# A helical minibinder against a folate-pathway pyrophosphokinase

The starting design was a 65-residue helical minibinder that leaned its first and fourth helices against a loop-rich face of 2-amino-4-hydroxy-6-hydroxymethyldihydropteridine pyrophosphokinase.

Target sequence: MIDVFLLLGSNLGDRQSFLSDARNHIKTGIAPIVSASSVYETQSWGKTDEPDYLNQVLYLKTGMPPQQLLETILGIEKLMGRKREEKWGSRIIDIDILFYGHEIINETDLKVPHPELHKRMFTLEPLNEIAPDFIHPVLNKSIFELKSELKSDLHVKKL

Starting design: SPMYHLQQRRPDLFEAMRQKVGPPLFDKAMQELADAGNEQEEMAVFEKYRPMYDKAYDEGEAELQ

Modelled complex:
């Protein structure tokens, strides 16, 4: 069984309900959720007419191989948001793999750890809530250290 | 960034865009995104290249149809 951290995100429609639906699909299609962060709201820096993102981090244990995990996640996204979404904007649901144990994966369609997680307070805040001592296998720093070192003016609010 | 999101979910479109722009320029833009240190810098780089990405997206989608 491998320790997996997933990031959920939604900025379109009933965002809380979409996070809840995604958690249910993950439970039935992947594994029981061992731990979940609070939901966090992030104000957009770009366009003021777009809804703010809600984010949540999930911790689970699975025997599912990494490419199969990705395929299952993309299947959940399609099931929930099958209709064409806006080109650069609003999403009913996003499910991203943050970590797959301490593995380093660098494939065209799958990079683990998520290459942007350490640059994003909306990822580090919820991740720090449930796994502050987890070590990033590339950066060799804990989530707590990564969050403490990140210089960001982005406002992230625990809900 | 929107570009990593696209690469993972639509790798065919991502590659079509890369070919429409030309790999040297496209790869330079992707490296600038990778070098950004926080979400504000990432979005600033994306907005710098948005016209290029917008055009390539539309042309790539048309090609794949």
């Amino acid at each position: 069984m491998i320790d997996v951290f997933l990031l959920l995100g939604s900025n379109l429609g009933d965002r809380q309900s979409f996070l809840s639906d995604a958690r249910n699909h993950i439970k039935t299609g992947i594994a029981p959720i061992v731990s979940a962060s609070s939901v966090y709201e992030t104000q957009s820096w770009g366009k003021t007419d777009e809804p703010d993102y809600l984010n949540q981090v999930l911790y689970l244990k699975t025997g599912m191989p990494p490419q199969q995990l990705l395929e299952t996640i993309l299947g959940i996204e399609k099931l929930m948001g099958r209709k064409r979404e806006e080109k650069w904007g609003s999403r009913i649901i996003d499910i991203d793999i943050l970590f797959y144990g301490h593995e380093i994966i660098n494939e065209t369609d799958l990079k683990v750890p998520h290459p942007e997680l350490h640059k994003r307070m909306f990822t580090l805040e919820p991740l720090n809530e449930i796994a502050p001592d987890f070590i990033h296998p590339v950066l060799n720093k804990s989530i707590f250290e990564l969050k403490s070192e990140l210089k960001s003016d982005l406002h992230v609010k625990k809900l | 960034s929107p570009m990593y999101h696209l690469q993972q979910r639509r790798p065919d479109l991502f590659e079509a865009m890369r070919q429409k722009v030309g790999p040297p320029l496209f790869d330079k833009a992707m490296q600038e995104l990778a070098d950004a240190g926080n979400e504000q810098e990432e979005m600033a780089v994306f907005e710098k290249y948005r016209p290029m990405y917008d055009k390539a997206y539309d042309e790539g989608e048309a090609e794949l149809q």

The binder's Pro2, Met3, Leu6, Phe46, Tyr53 and Tyr57 gathered around the target's Trp88, with Asp54 and Asp58 pairing with the adjacent Lys87. On helix 1, Tyr4 lay against the target's Lys111, His114 and Pro115, while Arg9 reached its Glu77 and Asp96. Early in helix 4, Glu39 and Glu42 engaged the target's Lys119 and Arg120.

All structures here were computer models, and the effects on binding were predicted from those interfaces, never measured.

## Helix 4 and the loop before it

With E39P, predicted binding suffered. The binder's Glu39 had made a backbone hydrogen bond with the target's Lys119, bonded to Met121 and Ser152, and rested against Arg120 and Leu154. Proline, lacking both an amide hydrogen and a carboxylate, only grazed this patch, which probably explains the decline.

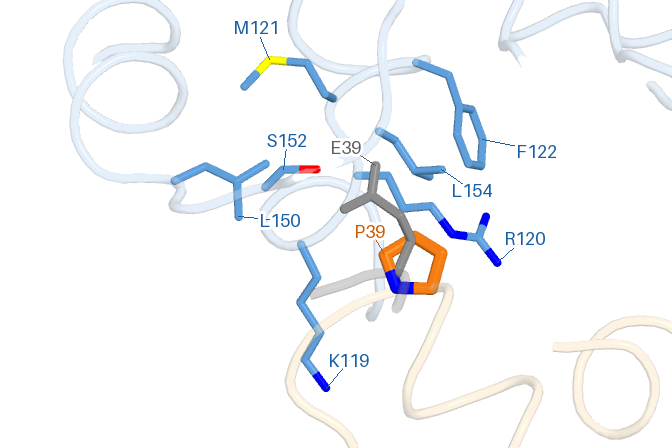
E39P near the target's Lys119, Arg120, Met121 and Ser152, with the old side chain gray, the new one orange and target residues blue. Only one of the repeated predictions is pictured each time, with dashes for its possible hydrogen bonds; the text counts only contacts that most of the models share.

With A36S in place, the binder's modelled hold stayed about the same. This loop residue bonded to the target's Lys119 through its backbone, which serine did equally well. The binder's Glu42 lost its salt bridge to Lys119 and its contact with Glu116, apparently at little cost.

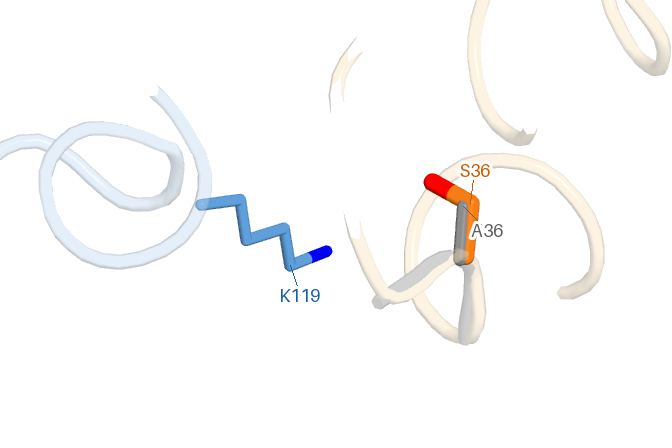
A36S beside the target's Lys119.

Predicted binding after Q40E, R50P and E61K was far weaker, and the mutant had no reliable placement. The original residues had made little or no contact, so lost interactions explained little. A proline within helix 4 could have distorted it, though that edit was not tested alone.

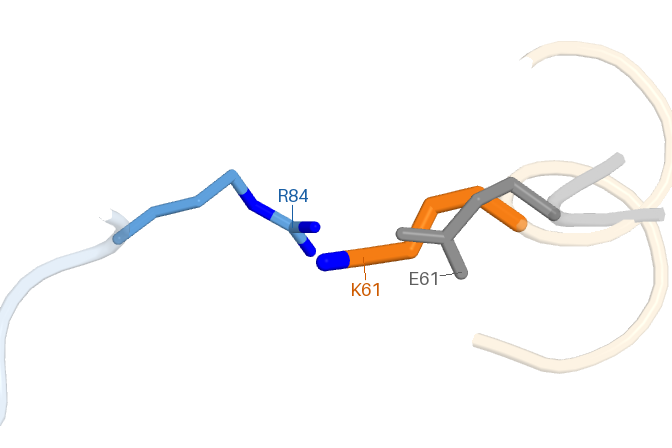
E61K near the target's Arg84, with the mutant laid onto the earlier design's pose.

## Helices 1 and 4 together

For P2A, R9Y and E42K, predicted binding fell sharply, with no convincing docked arrangement. Pro2 had touched the target's Trp88, Arg9 had paired with Glu77 and Asp96, and Glu42 with Lys119 and Arg120. Removing one charge and reversing another plausibly spoiled both pairings, but the edits could not be separated.

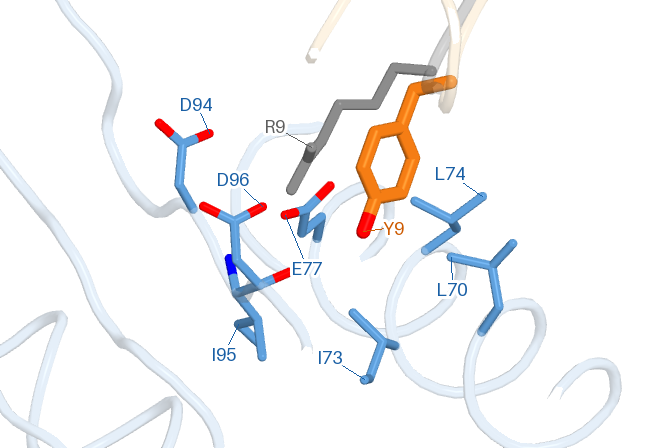
R9Y near the target's Glu77, Ile95 and Asp96, with the mutant laid onto the earlier design's pose.

Given S1N, N38F and E42V, the modelled grip loosened greatly and the binder's position became uncertain. Ser1 had hydrogen-bonded to the target's Glu116, and Asn38 to the backbone of Lys151. Valine could not replace the salt bridges of Glu42, making lost charge one suspect among several.

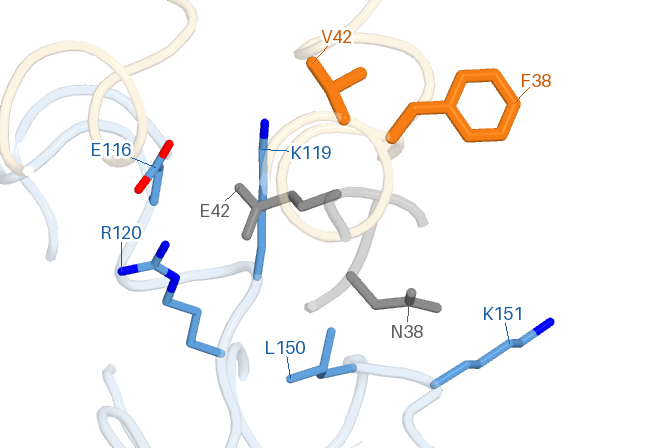
E42V and N38F near the target's Lys119, Arg120 and Lys151, with the mutant laid onto the earlier design's pose.

Binding after Q8F, R50E and Y57A was computed to be much weaker, without a dependable pose. Gln8 had rested on the target's Leu70, Arg50 had brushed Trp88, and Tyr57 had covered Lys87 and Trp88. Losing that ring may have mattered, as might the added bulk at position 8 or the charge reversal at 50.

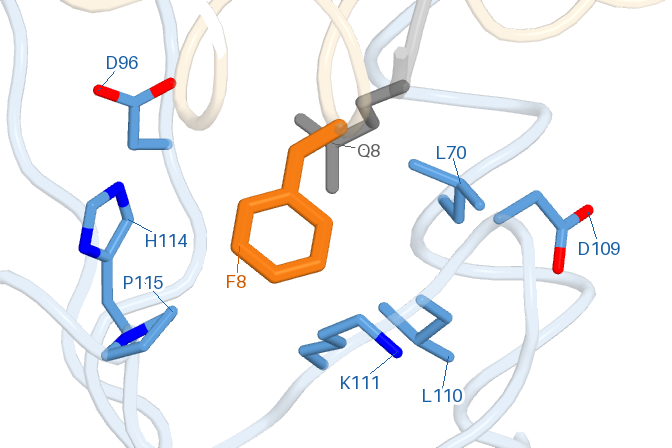
Q8F near the target's Leu70, Asp109 and Leu110.

## Along helix 1

With S1R alone, predicted binding suffered badly. Serine had bonded to the target's Glu116 through both backbone and side chain. Arginine gave up those bonds for a salt bridge with Asp94 and pressed against the like-charged Arg120, while the binder's His5 lost its hydrogen bond to Arg91. The new ion pair seemed poor compensation for forcing a long cation into this spot.

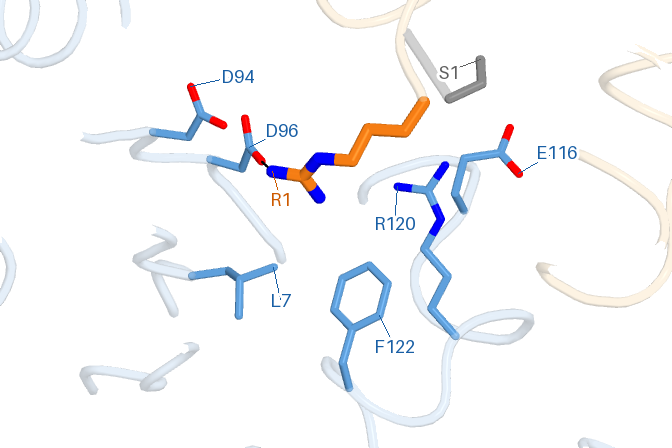
S1R among the target's Asp94, Glu116 and Arg120.

Once Q8R was present, the hold was predicted to loosen. Glutamine had nestled against the target's Leu70, whereas arginine only skimmed it and formed no salt bridge with the nearby Asp96 or Asp109. An unpaired charge probably sat poorly beside the leucine.

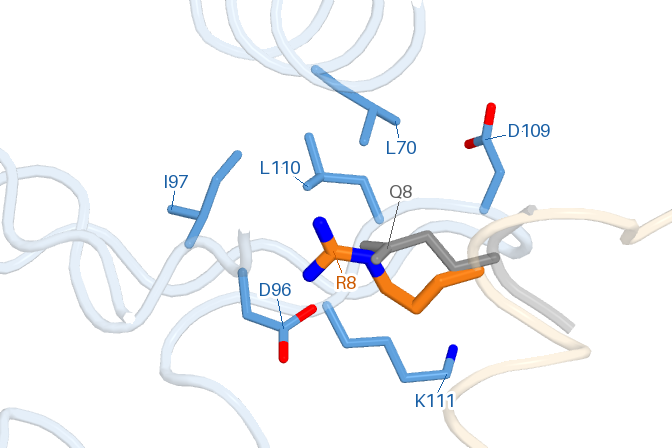
Q8R near the target's Leu70, Asp96 and Asp109.

## Around Lys119 and Trp88

Predicted binding after A34K, A36R and F46M was far weaker. Positions 34 and 36 kept their backbone bonds to the target's Lys119, but now carried positive charges near it. Met46 lost the contact phenylalanine had made with Trp88, although the binder's Met17 gained one, and Glu39 lost its bonds to the target's Met121 and Ser152. Repulsion and poorer packing could both have contributed.

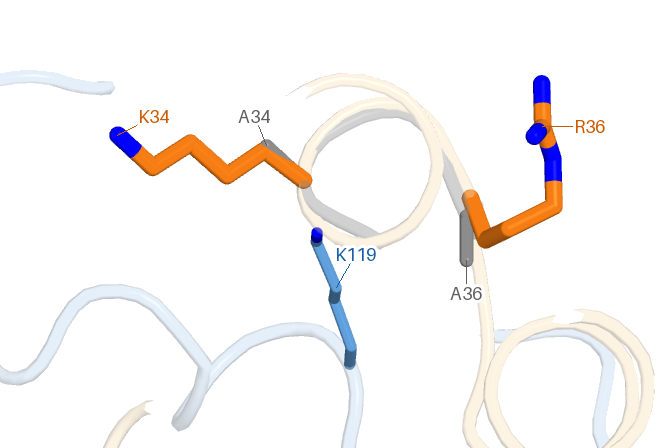
A34K and A36R beside the target's Lys119.

As for A36V, F46V and E61K, predicted binding was essentially unaffected. Val36 retained the backbone bond to the target's Lys119, Val46 still reached Trp88, and Lys61 found a salt bridge with Glu85. Small losses at the binder's Glu42 and Asp54 may have offset that gain. Position 46 apparently did not require a ring in this setting.

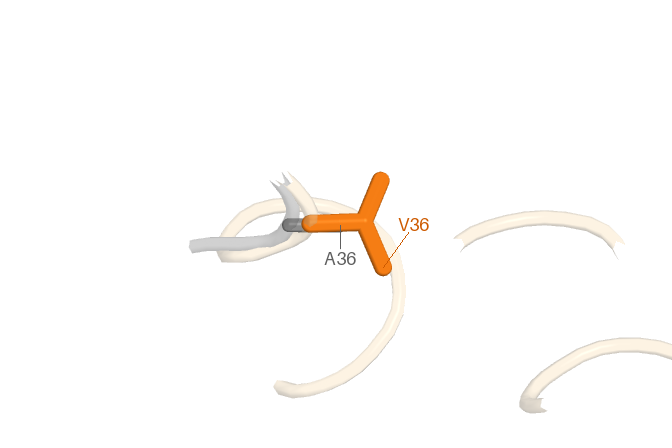
A36V, with no target residue close enough to be drawn.

With M17K, A36S and D54I, the modelled hold slackened severely and no trustworthy complex emerged. A36S had been harmless alone, pointing to the other edits. Asp54 had paired with the target's Lys87 and hydrogen-bonded to Trp88, which an isoleucine side chain could not do. Met17 had only brushed Trp88, but a lysine there might have disturbed the binder's own packing.

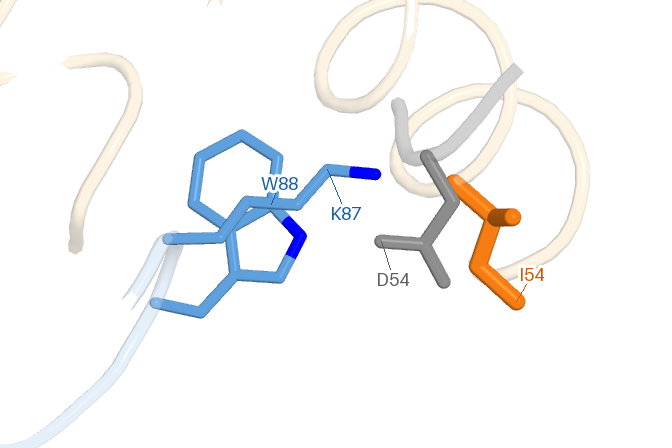
D54I beside the target's Lys87 and Trp88, with the mutant laid onto the earlier design's pose.

Binding after L6M, Q8V and N38I was predicted to be about the same. Met6 took over leucine's contact with the target's Trp88, and Ile38 traded a hydrogen bond to Lys151 for contact with Leu150. Val8 scarcely reached Leu70, hinting that arginine's earlier trouble there involved more than lost packing.

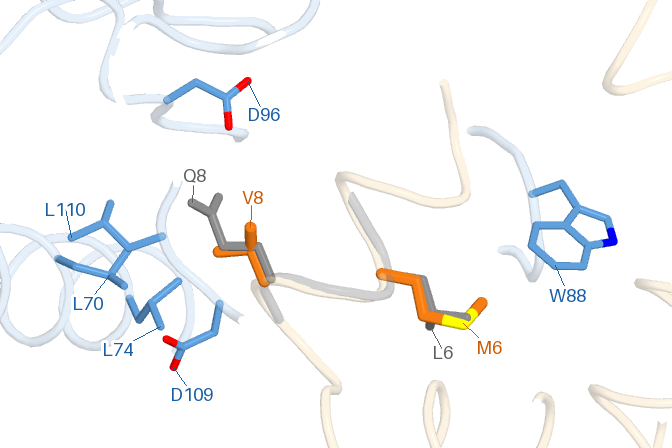
Q8V and L6M near the target's Leu70, Leu74 and Trp88.

For L6K, F46I and E61Y, predicted binding dropped steeply, leaving the pose unresolved. Leu6 and Phe46 had both lined the target's Trp88, while Glu61 had no steady partner. Since valine had been tolerated at 46, a new charge at position 6, near Trp88 and Arg91, was the more plausible culprit, though unproven.

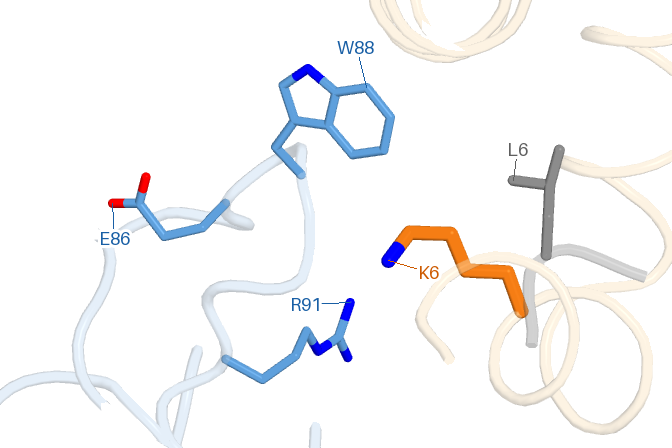
L6K near the target's Glu86, Trp88 and Arg91.

## The acidic patch and the interface edges

With H5K, L6Q and R9L present, the hold was predicted to weaken. Leu9 abandoned arginine's salt bridges to the target's Glu77 and Asp96 and its bond to the Ile95 backbone, but Lys5 picked up those same partners. In doing so it gave up histidine's bonds to Arg91 and Asp94, while Gln6 still touched Trp88. The acidic patch thus seemed to accept a cation from another position, without the mutant matching the working design.

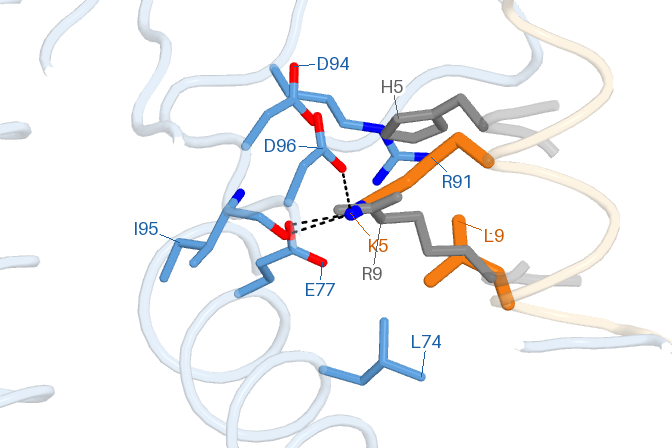
H5K and R9L near the target's Glu77, Arg91, Ile95 and Asp96.

Predicted binding after S1G, Q40E and R50K was stronger, and this mutant became the working design. Gln40 had merely brushed the target's Ser152 to Leu154 loop. Glu40 settled against it, hydrogen-bonding to Ser152 and the backbones of Asp153 and Leu154 despite Asp153's like charge. Gly1 kept the backbone bond to Glu116 and Lys50 stayed at the fringe of Trp88, while Glu39 lost its bonds to Met121 and Ser152.

Glu40 looked the likeliest source of the gain, though it was not isolated. With Q40E and E61K now both seen in tolerated combinations, R50P also became the main suspect in their earlier joint decline.

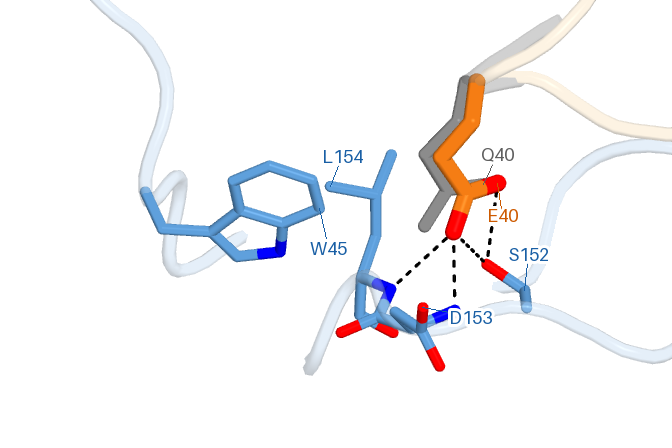
Q40E against the target's Ser152, Asp153 and Leu154.

With Q8I added, predicted binding improved again, and the edit was carried forward. In the working design, Gln8 had touched the target's Leu70 and hydrogen-bonded to the backbone of Asp109. Isoleucine gave up that bond and lay snugly against both residues. The site seemed to reward a moderately sized nonpolar group, longer than valine and without arginine's charge.

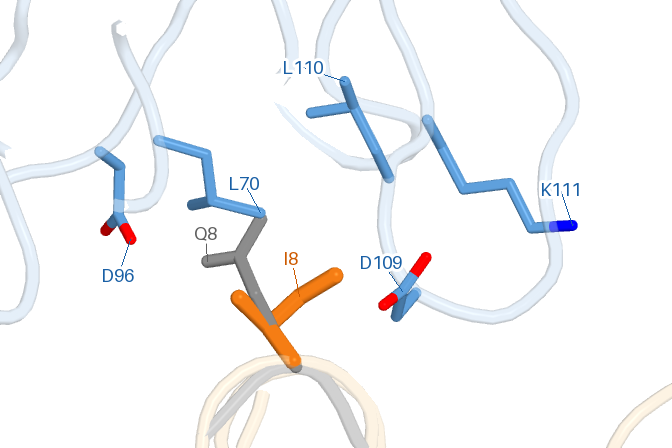
Q8I against the target's Leu70 and Asp109.

## The charged contacts and the Lys87 loop

Given H5N, R9K and D58N, the modelled grip loosened greatly, with no credible pose. His5 had bonded to and leaned on the target's Arg91, Arg9 had bridged Glu77 and Asp96, and Asp58 had paired with Lys87. Lysine kept the charge but lacked arginine's reach and spread of donors, and Asn58 removed an ion pair. These conservative edits may have added up, but their shares were unknown.

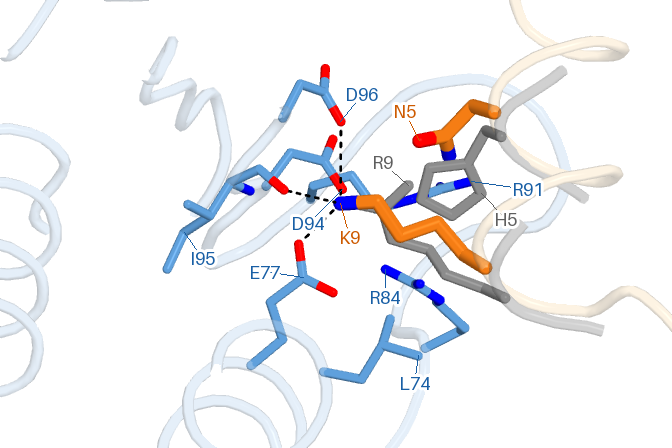
R9K and H5N near the target's Glu77, Arg91 and Asp96.

Binding after Y57N alone was predicted to be far weaker, and the binder could not be placed reliably. Tyrosine had lain across the target's Lys87 and Trp88, a surface the small, polar asparagine presumably could not cover. This also suggested that Y57A had contributed to the earlier loss.

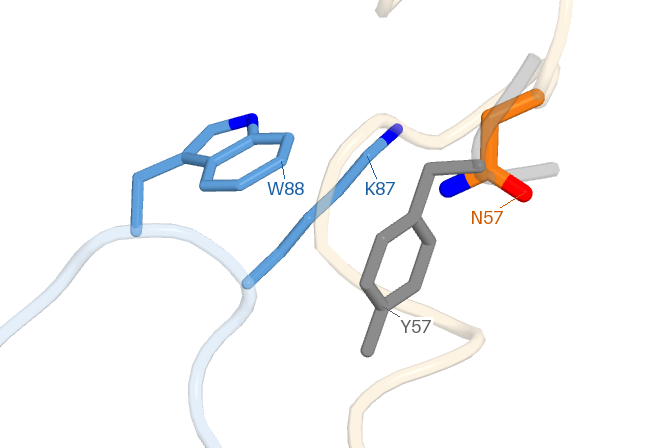
Y57N beside the target's Lys87 and Trp88, with the mutant laid onto the earlier design's pose.

## What this target wants from a binder

The best design carried S1G, Q8I, Q40E and R50K. It was predicted to bind better than the start, through a confidently modelled interface.

Final design: GPMYHLQIRRPDLFEAMRQKVGPPLFDKAMQELADAGNEEEEMAVFEKYKPMYDKAYDEGEAELQ

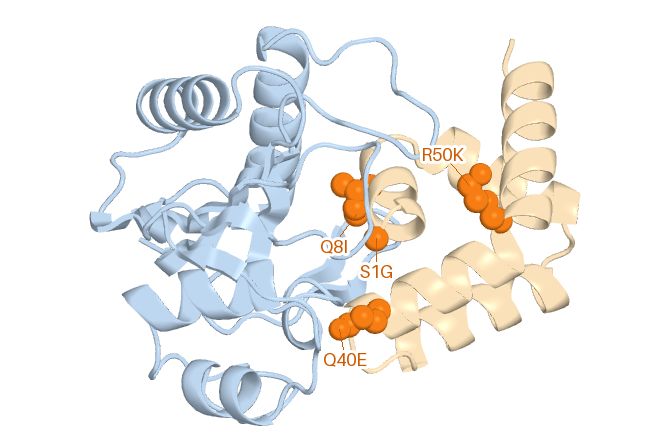
The final complex, with the target pale blue, the binder pale orange and side chains that differ from the start as orange spheres.

The predictions favored a largely nonpolar cradle for the target's Trp88, built from binder positions 2, 3, 6, 46, 53 and 57. Single edits gave the clearest support to the tyrosine at 57, glutamate over proline at 39, and isoleucine against the target's Leu70 at 8. Position 1 appeared to suit a small residue that kept its backbone bond to the target's Glu116.

Combined edits suggested keeping His5 by the target's Arg91, Arg9 for its Glu77 and Asp96, Glu42 for its Lys119 and Arg120, and Asp54 and Asp58 for its Lys87. They also favored Glu40 against the target's Ser152 loop. Binder positions 36, 38, 46 and 61 tolerated some substitutions.

The predictions disfavored arginine at 1 or 8 and, less certainly, positive charges near the target's Lys119, lysine at 6 and proline within helix 4. Above all, they favored leaving the aromatic cover over the target's Lys87 and Trp88 intact.